Nanobody mutations against a Listeria primase-like DNA-binding domain

The nanobody covers a surface formed mainly by two helical stretches of a Listeria primase-like DNA-binding domain-containing protein, along with neighboring strands and the end of the chain. All structures and binding effects here are computed, not measured.

Target sequence: GLGMPKAVEKASSEYKSEMDVITAFIEDCCDVGEKQEVDVKVLYETYREWAKDNGQYLMSNTKFGKELGLKFEKKKTNSRRKYIGVALNKEYFKINMNF

Starting nanobody: QVQLQESGGGLVQAGGSLRLSCAASGSLDYILAMGWYRQAPGKLRELVAAILDGGDTLYADSVKGRFTISRDNAKNTVYLQMNSLKAEDTAVYYCNALRLAGGRTNDYWGQGTQVTVSS

Computed backbone of the complex, before any changes:
């Protein structure tokens, strides 16, 4: 109702803003699909660069990993952790490889 | 701190095949992609093929259908299988690794291996 505690209102707004940024990142830079996968470190570094380039909220590695883990399963293979169901799209690589 | 060692180049007749190998060592976390570039005398270095973190591949139009890039994660080695070679494939082939860490991208290069295709 009216007069929600300021701390609760701030926390709710910050959470929604973070989820909006993650959705935008996935829409801009990723492909989603059952056979898609991406290294957790690579995805976070890509998110960081994307967020800086687009003036978006820059969340910590820990926070990003927690939020992405709610959407995509993490698996460990060969000492690497990967998200399953998401990968960077090829256009990102073409730009970075001068293709 | 990525070291790349190419092997497999040489002289081959047109229509022949070669397989290039690139063994990677050092700091192999944060690798976005590995691949092969080539440079012929008097020409700019050009991307030939790349294998991306998720396993997808990219190829230059000039090599599609003839070259195949693959990866052996256990050996940290990337391969370029080159079939139906043509004279225009003659070049020095360089292995490349693209690493993103600390907000910066860095290219790491091998020393190159010569591929010569004769008629």
């Amino acid at each position: 109702g009216l007069g929600m505690p300021k701390a609760v209102e701030k926390a709710s707004s910050e959470y929604k803003s973070e989820m909006d940024v993650i959705t935008a990142f996935i829409e801009d830079c990723c492909d989603v699909g059952e056979k898609q996968e991406v290294d957790v470190k690579v995805l976070y570094e890509t998110y960081r660069e994307w967020a800086k380039d687009n003036g978006q909220y820059l969340m910590s590695n820990t926070k990003f990993g927690k939020e992405l883990g709610l959407k995509f399963e993490k698996k460990k293979t060969n000492s690497r952790r990967k998200y399953i169901g998401v990968a960077l799209n090829k256009e990102y690589f073409k730009i970075n490889m001068n293709f | 701190q990525v070291q790349l060692q190419e092997s497999g180049g040489g002289l081959v007749q047109a229509g022949g095949s070669l397989r290039l190998s690139c063994a990677a060592s050092g700091s192999l976390d944060y690798i976005l992609a590995m691949g092969w570039y080539r440079q012929a005398p008097g020409k700019l270095r050009e991307l030939v093929a790349a294998i991306l973190d998720g396993g997808d591949t990219l190829y230059a139009d000039s090599v599609k259908g003839r070259f195949t890039i693959s990866r052996d994660n256990a050996k940290n080695t990337v391969y370029l299988q080159m079939n139906s070679l043509k004279a225009e494939d003659t070049a020095v082939y360089y292995c490349n690794a693209l690493r993103l860490a600390g907000g910066r991208t860095n290219d790491y290069w091998g020393q190159g291996t010569q591929v010569t295709v004769s008629s």

Numbering runs sequentially along each chain, not by an antibody scheme. Mutations are always in the nanobody, and each candidate is compared with the template, the best design so far.

1. Leu52→Met/Gly54→Asn/Tyr59→Leu alters CDR2, where Leu52 rests on target Lys90 and Phe93, Gly54 grazes target Glu37, and Tyr59 grazes target Phe99. The set is predicted to weaken binding greatly. No reliable pose emerges, so the cause cannot be traced to one mutation.

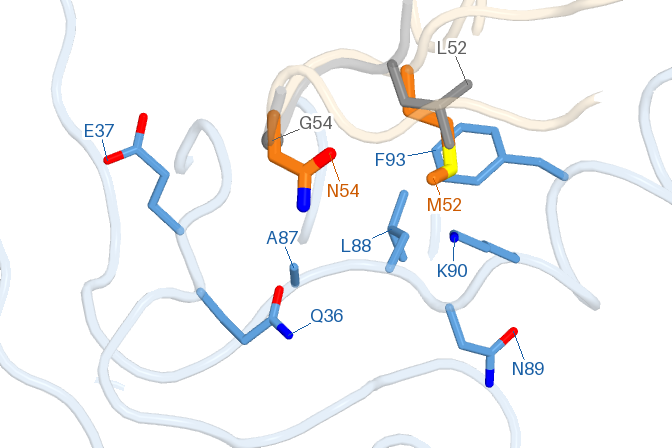
Leu52→Met/Gly54→Asn near target Glu37, Lys90 and Phe93, with old side chains gray, new ones orange and target residues blue. Here and below, any dashes link polar atoms that lie close in one sampled model; the description keeps to bonds found in a majority of the models.

2. Asp53→Ser/Leu100→Tyr changes CDR2 and CDR3. Asp53 hydrogen-bonds to the backbone of target Asp39, close to that residue's like charge, while Leu100 lies against target Glu45. The pair is computed to be strongly unfavorable. The pose is too uncertain to interpret, and removing the like charge is evidently not enough in this combination.

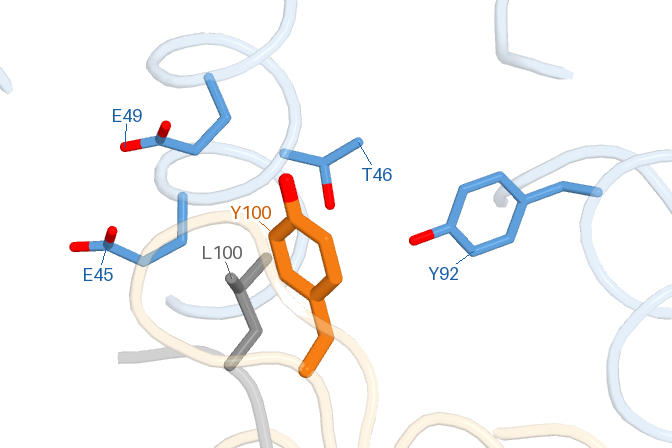
Leu100→Tyr beside target Glu45, Thr46, Glu49 and Tyr92.

3. Leu32→Ile/Leu52→Pro/Leu100→Ile replaces a leucine in each CDR. Leu32 contacts target Val42, Tyr92 and Phe93, Leu52 contacts target Lys90 and Phe93, and Leu100 contacts target Glu45. This candidate is predicted to strengthen binding greatly and becomes the template. Ile32 keeps target Val42 and Tyr92, Pro52 keeps target Phe93, and Ile100 spreads along the target helix over Glu45, Thr46 and Glu49. The nanobody gives up the Asp29 salt bridge to target Lys41 and the contacts of Asp56 and Thr57 with target Lys90. A better nonpolar fit and a stiffer CDR2 may outweigh those losses, though no single mutation can be credited.

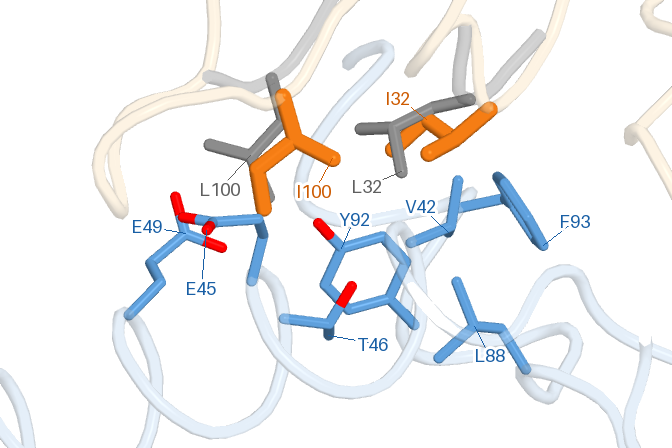
Leu32→Ile and Leu100→Ile among target Val42, Glu45, Thr46, Glu49, Tyr92 and Phe93.

4. Leu98→Ile/Ala101→Ser varies CDR3, where Leu98 lightly touches target Asn96 and Met97, and Ala101 brushes target Glu45. The result is computed to be unfavorable. Ile98 sits more firmly on the same partners and Ser101 remains marginal, so the contacts do not explain the loss.

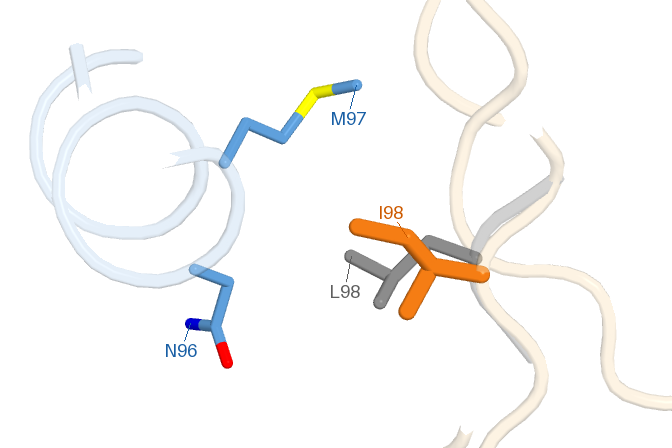
Leu98→Ile beside target Asn96 and Met97.

5. Thr105→Glu adds a charge at a CDR3 position that skims target Glu49, Tyr92 and Asn96. It is predicted to weaken binding sharply. Glu105 hydrogen-bonds to target Tyr92, Asp29 regains target Lys41 and Asp56 regains target Lys90, but Ile100 loses target Thr46. Placing an acid near target Glu49 may cost more than the added contacts return.

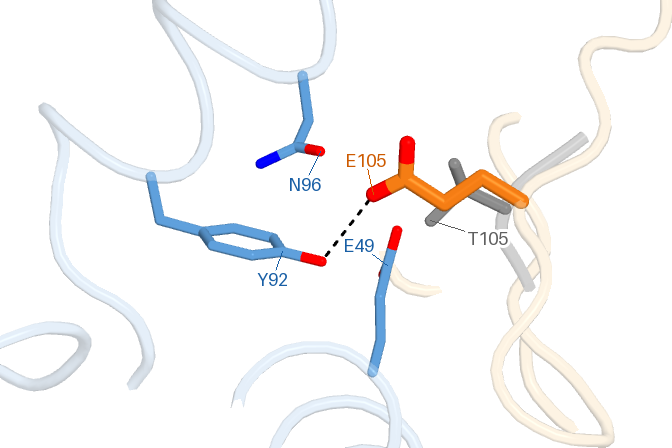
Thr105→Glu near target Glu49, Tyr92 and Asn96.

6. Ile32→Gly/Ile100→Leu/Ala101→Val involves Ile32 on target Val42 and Tyr92, Ile100 on target Glu45, Thr46 and Glu49, and Ala101 at the edge of that Glu45. The combination is computed to be highly unfavorable. No dependable pose is found. Glycine plausibly leaves a nonpolar patch uncovered, but the other mutations may contribute.

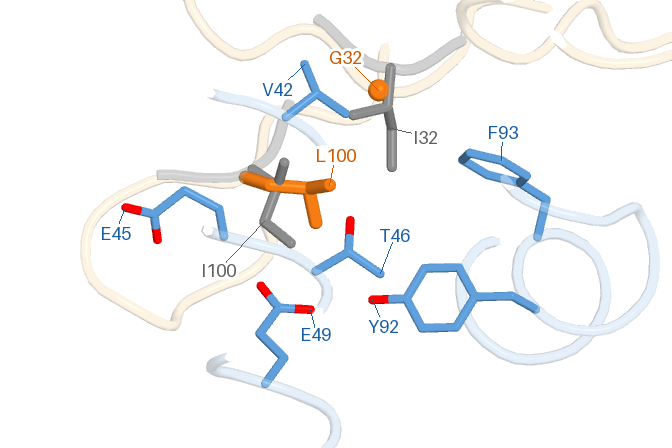
Ile32→Gly and Ile100→Leu near target Val42, Glu45, Thr46, Glu49 and Tyr92.

7. Asp53→Pro/Thr57→Ser changes CDR2 residues with only faint contacts, Asp53 with target Asp39 and Arg80, and Thr57 with target Lys90. A large weakening of binding is predicted. Neither replacement holds a steady contact, and a proline directly after Pro52 may overconstrain the loop.

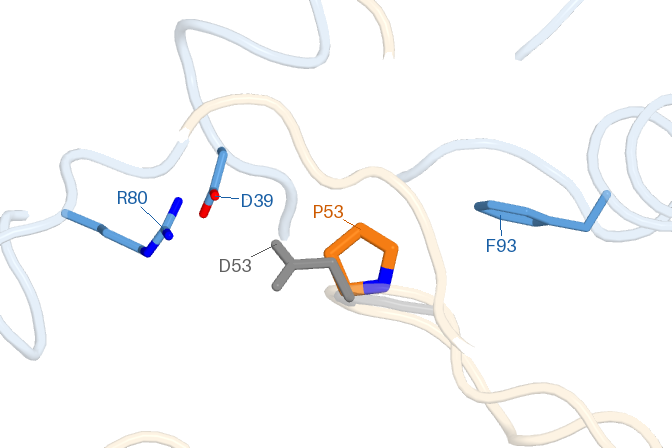
Asp53→Pro near target Asp39, Arg80 and Phe93.

8. Met34→Arg replaces a CDR1 residue that has no lasting contact with the target. The mutation is computed to be favorable, and the template now carries it. Arg34 makes no lasting contact either, so the interface offers no direct explanation.

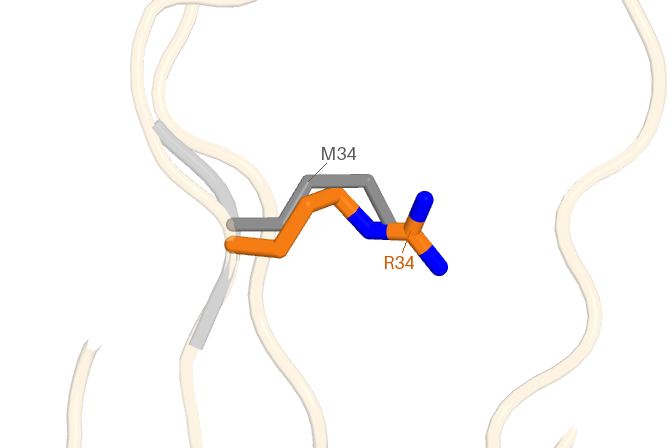
Met34→Arg, with no target residue close enough to draw.

9. Asp53→His/Gly54→Asn/Ile100→Leu touches CDR2 and CDR3. Asp53 lies near the like-charged target Asp39, Gly54 skims target Gln36, Glu37 and Ala87, and Ile100 spans target Glu45, Thr46 and Glu49. These mutations are predicted to weaken binding markedly. Asn54 hydrogen-bonds to the backbone of target Glu37, but His53 finds no steady partner. Leu100 retains only target Glu45, which nanobody Tyr30 loses. Leucine covers the same limited area in the starting design, suggesting that isoleucine's branch near the backbone suits this helix better.

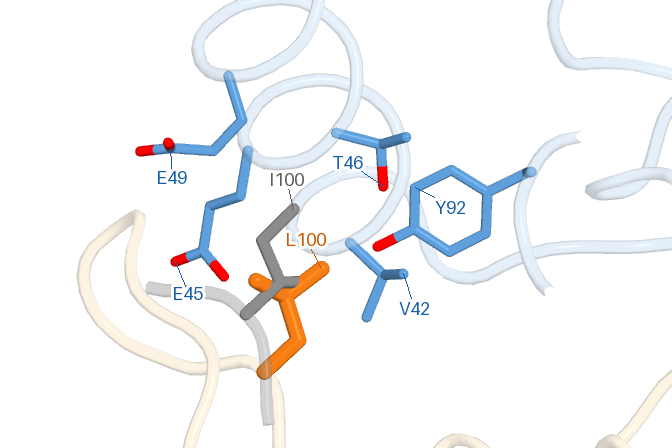
Ile100→Leu beside target Val42, Glu45, Thr46 and Glu49.

10. Asp56→Tyr/Ile100→Tyr puts rings where Asp56 brushes target Lys90 and Ile100 covers target Glu45, Thr46 and Glu49. The pair is computed to be very unfavorable. Tyr56 hydrogen-bonds to the backbone of target Leu88 and leans on target Lys90 and Phe93. Tyr100 trades target Glu49 for Tyr92, and nanobody Gly103 loses its backbone hydrogen bond to target Glu45. The ring at 100 may displace CDR3, although its effect is not isolated.

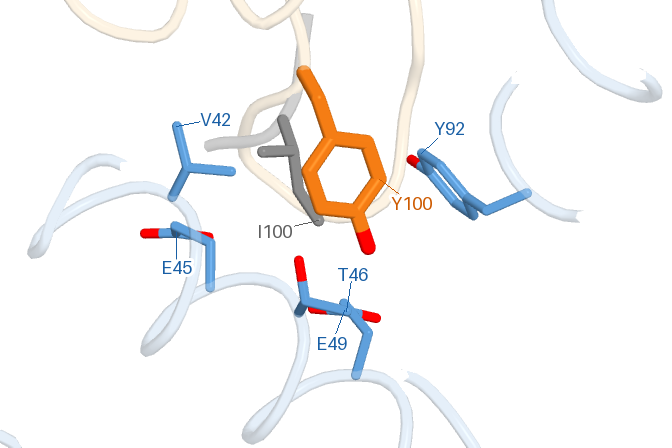
Ile100→Tyr beside target Glu45, Thr46, Glu49 and Tyr92.

11. Leu58→Ile reshapes a CDR2 side chain resting on target Lys90. Predicted binding is essentially unchanged, and the template keeps leucine. Ile58 holds that contact and adds target Phe99, so either isomer seems to serve.

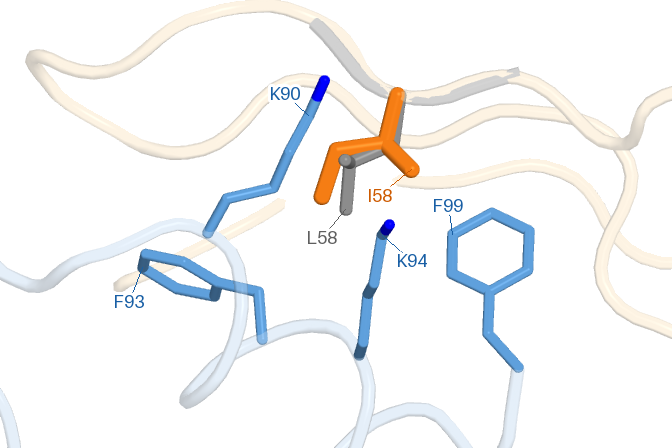
Leu58→Ile among target Lys90, Phe93, Lys94 and Phe99.

12. Gly103→Ala adds a methyl group where the CDR3 backbone hydrogen-bonds to target Glu45. This is predicted to weaken binding severely. The bond disappears, Ala103 only grazes target Glu49, and Ile100 loses that glutamate. Nanobody Asp53 gains a salt bridge to target Lys82. The loop probably needs glycine's small size or backbone freedom to reach the helix.

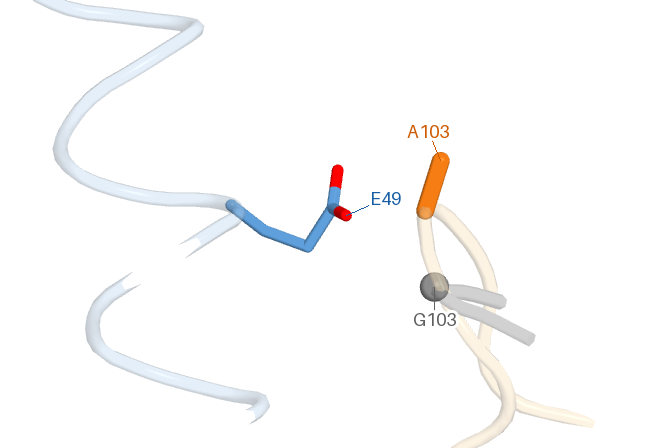
Gly103→Ala near target Glu49, with the old nanobody overlaid on the new pose.

13. Pro52→Lys puts a long, charged side chain in place of the ring that sits on target Phe93. The change is computed to be strongly unfavorable, and no trustworthy pose results. Lysine may loosen CDR2 while bringing positive charge to a nonpolar spot near target Lys90.

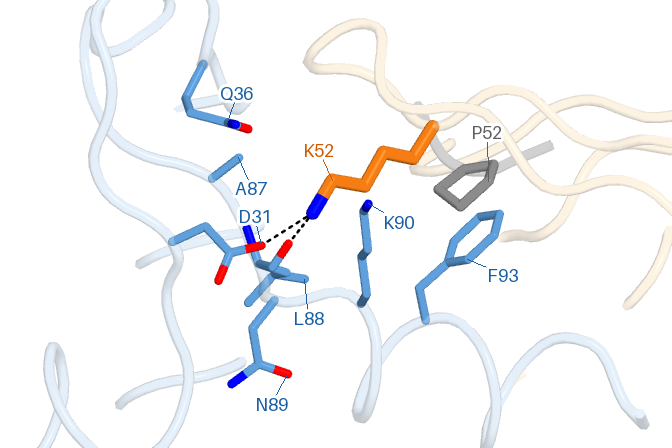
Pro52→Lys near target Leu88, Lys90 and Phe93.

14. Ile32→Phe enlarges the CDR1 residue that, in the current template, contacts target Val42, Tyr92 and Phe93. Binding is predicted to weaken greatly. Phe32 keeps those partners and adds target Asn96, while Ile31 gains a backbone hydrogen bond to target Arg80 and Ile100 reaches target Val42. The extra contacts do not account for the loss; the ring may force a poorer overall fit.

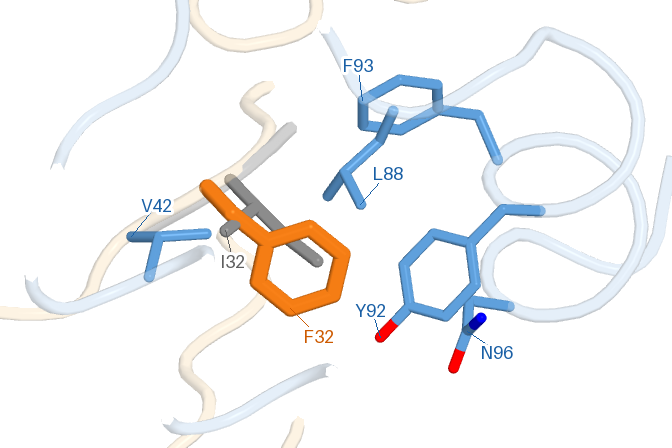
Ile32→Phe among target Val42, Tyr92, Phe93 and Asn96.

15. Asn96→Gln/Arg104→Tyr changes peripheral CDR3 residues, with nanobody Asn96 just reaching target Met97 and Arg104 just reaching target Glu49. The pair is computed to be about neutral and is not kept. Gln96 still grazes target Met97, and Tyr104 grazes target Glu49 and Lys52, consistent with minor roles for both.

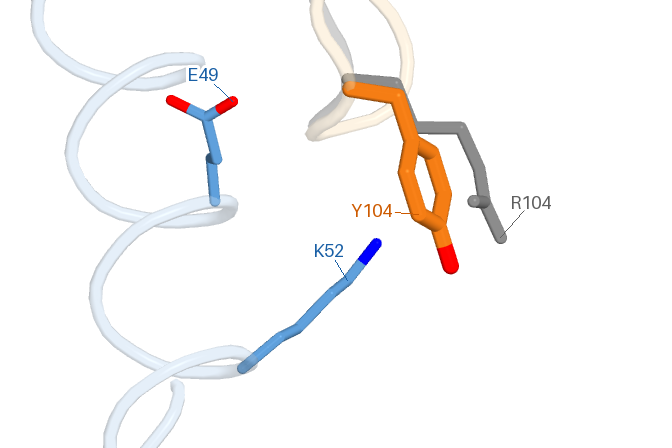
Arg104→Tyr near target Glu49 and Lys52.

16. Asp53→Tyr/Gly54→Asn alters the tip of CDR2, where Asp53 sits near the like charge of target Asp39 and Gly54 skims target Gln36, Glu37 and Ala87. The pair is predicted to strengthen binding, and both mutations enter the template. Tyr53 hydrogen-bonds to the backbone of target Glu37 and Leu88 and nestles against target Val38, Leu88 and Phe93. Asn54 only brushes that Leu88. Asp56 forms a salt bridge and Thr57 a backbone hydrogen bond with target Lys90, and Ile100 adds target Val42. Tyrosine, though not tested alone, looks like the main contributor: its ring covers nonpolar surface and its hydroxyl can satisfy backbone groups. Serine, proline and histidine also remove the charge but cannot reach as far.

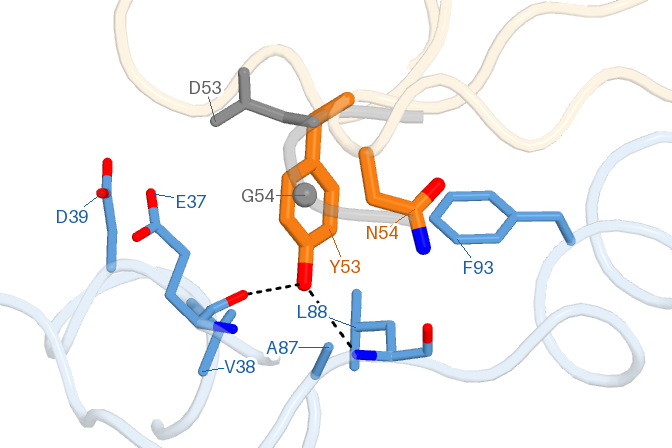
Asp53→Tyr/Gly54→Asn near target Glu37, Val38, Asp39, Leu88 and Phe93.

17. Tyr59→Arg/Gly103→Tyr combines Tyr59, in slight contact with target Phe99, and Gly103, whose backbone bonds to target Glu45. The outcome is computed to be highly unfavorable. Arg59 remains marginal, and nanobody Arg104 gains a salt bridge to target Asp53. As with alanine, however, Tyr103 loses the backbone bond and only grazes target Glu49, which Ile100 loses. The repeated pattern points to a need for glycine.

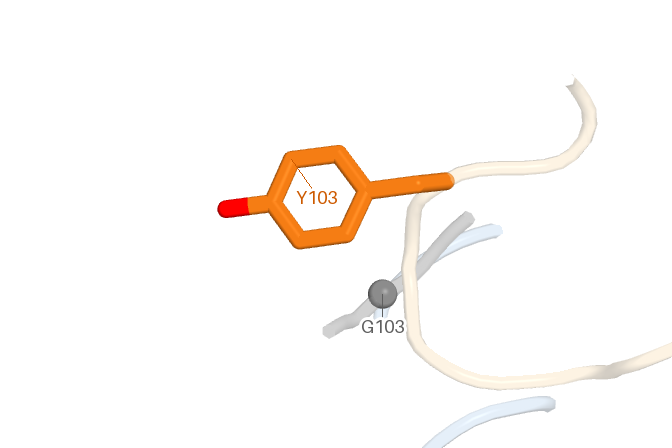
Gly103→Tyr, with the old nanobody overlaid on the new pose and no target residue close enough to draw.

18. Ile32→Met places a flexible, unbranched chain where isoleucine meets target Val42, Tyr92 and Phe93. It is predicted to weaken binding. Met32 loses target Tyr92, and nanobody Leu98 loses target Met97. This patch seems to prefer a compact, branched shape to nonpolar character alone.

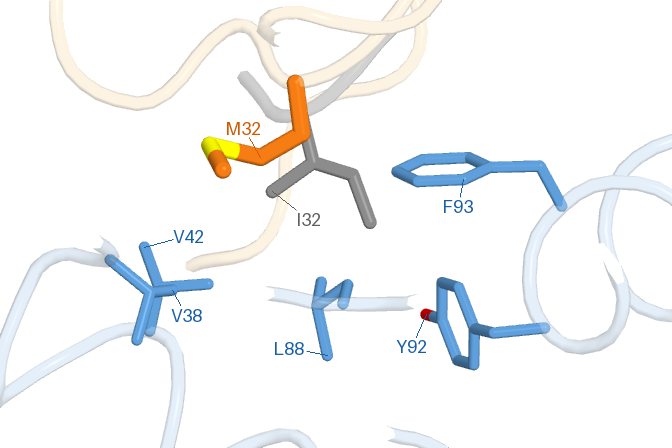
Ile32→Met among target Val42, Tyr92 and Phe93.

19. Ile32→Phe returns, now alongside Tyr53 and Asn54, with Ile32 still on target Val42, Tyr92 and Phe93. It is again computed to be strongly unfavorable. This time there is no credible pose, which fits the idea that the ring is too bulky here.

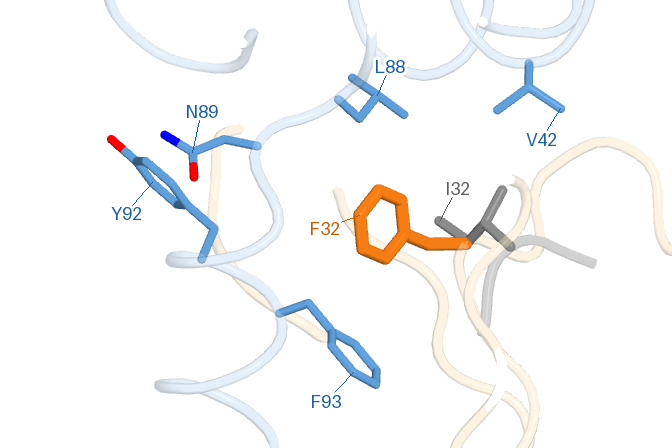
Ile32→Phe near target Val42, Leu88, Tyr92 and Phe93.

The best design is candidate 16, carrying Leu32→Ile/Met34→Arg/Leu52→Pro/Asp53→Tyr/Gly54→Asn/Leu100→Ile. It is predicted to bind far more strongly than the starting nanobody, with a confidently modelled interface.

Final nanobody: QVQLQESGGGLVQAGGSLRLSCAASGSLDYIIARGWYRQAPGKLRELVAAIPYNGDTLYADSVKGRFTISRDNAKNTVYLQMNSLKAEDTAVYYCNALRIAGGRTNDYWGQGTQVTVSS

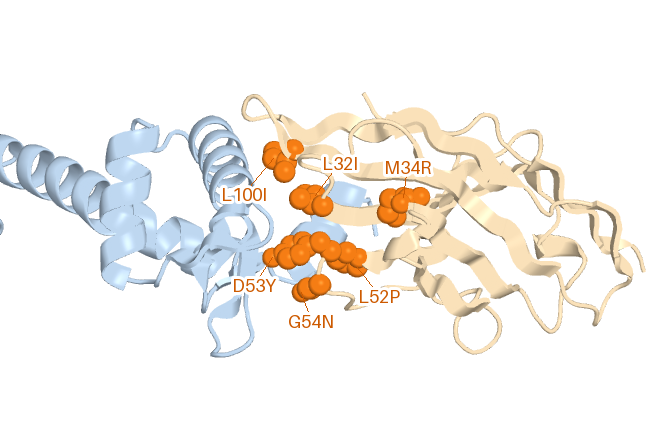
The final complex, with the target pale blue, the nanobody pale orange and side chains that differ from the start as orange spheres.

The predictions favor well-fitted nonpolar side chains around target Val42, Tyr92 and Phe93: isoleucine at nanobody position 32, proline at 52, and a tyrosine at 53 that also bonds to the target backbone. Along the target helix bearing Glu45, Thr46 and Glu49, they favor isoleucine at 100 and glycine at 103, with Gly102 and Thr105 supplying further hydrogen bonds. Of these choices, only those at 32, 52, 103 and 105 are backed by single mutations. Arginine at 34 is also favored, for no visible reason.

In the final model, nanobody Ala33, Tyr37, Leu47, Ala50 and Leu98 surround target Met97. Asp56, Thr57 and Leu58 hold target Lys90, and Asp29 pairs with target Arg80. The predictions argue against phenylalanine or methionine at 32, lysine at 52, a side chain at 103 and glutamate at 105. They also caution against counting on added contacts, which often accompany weaker computed binding.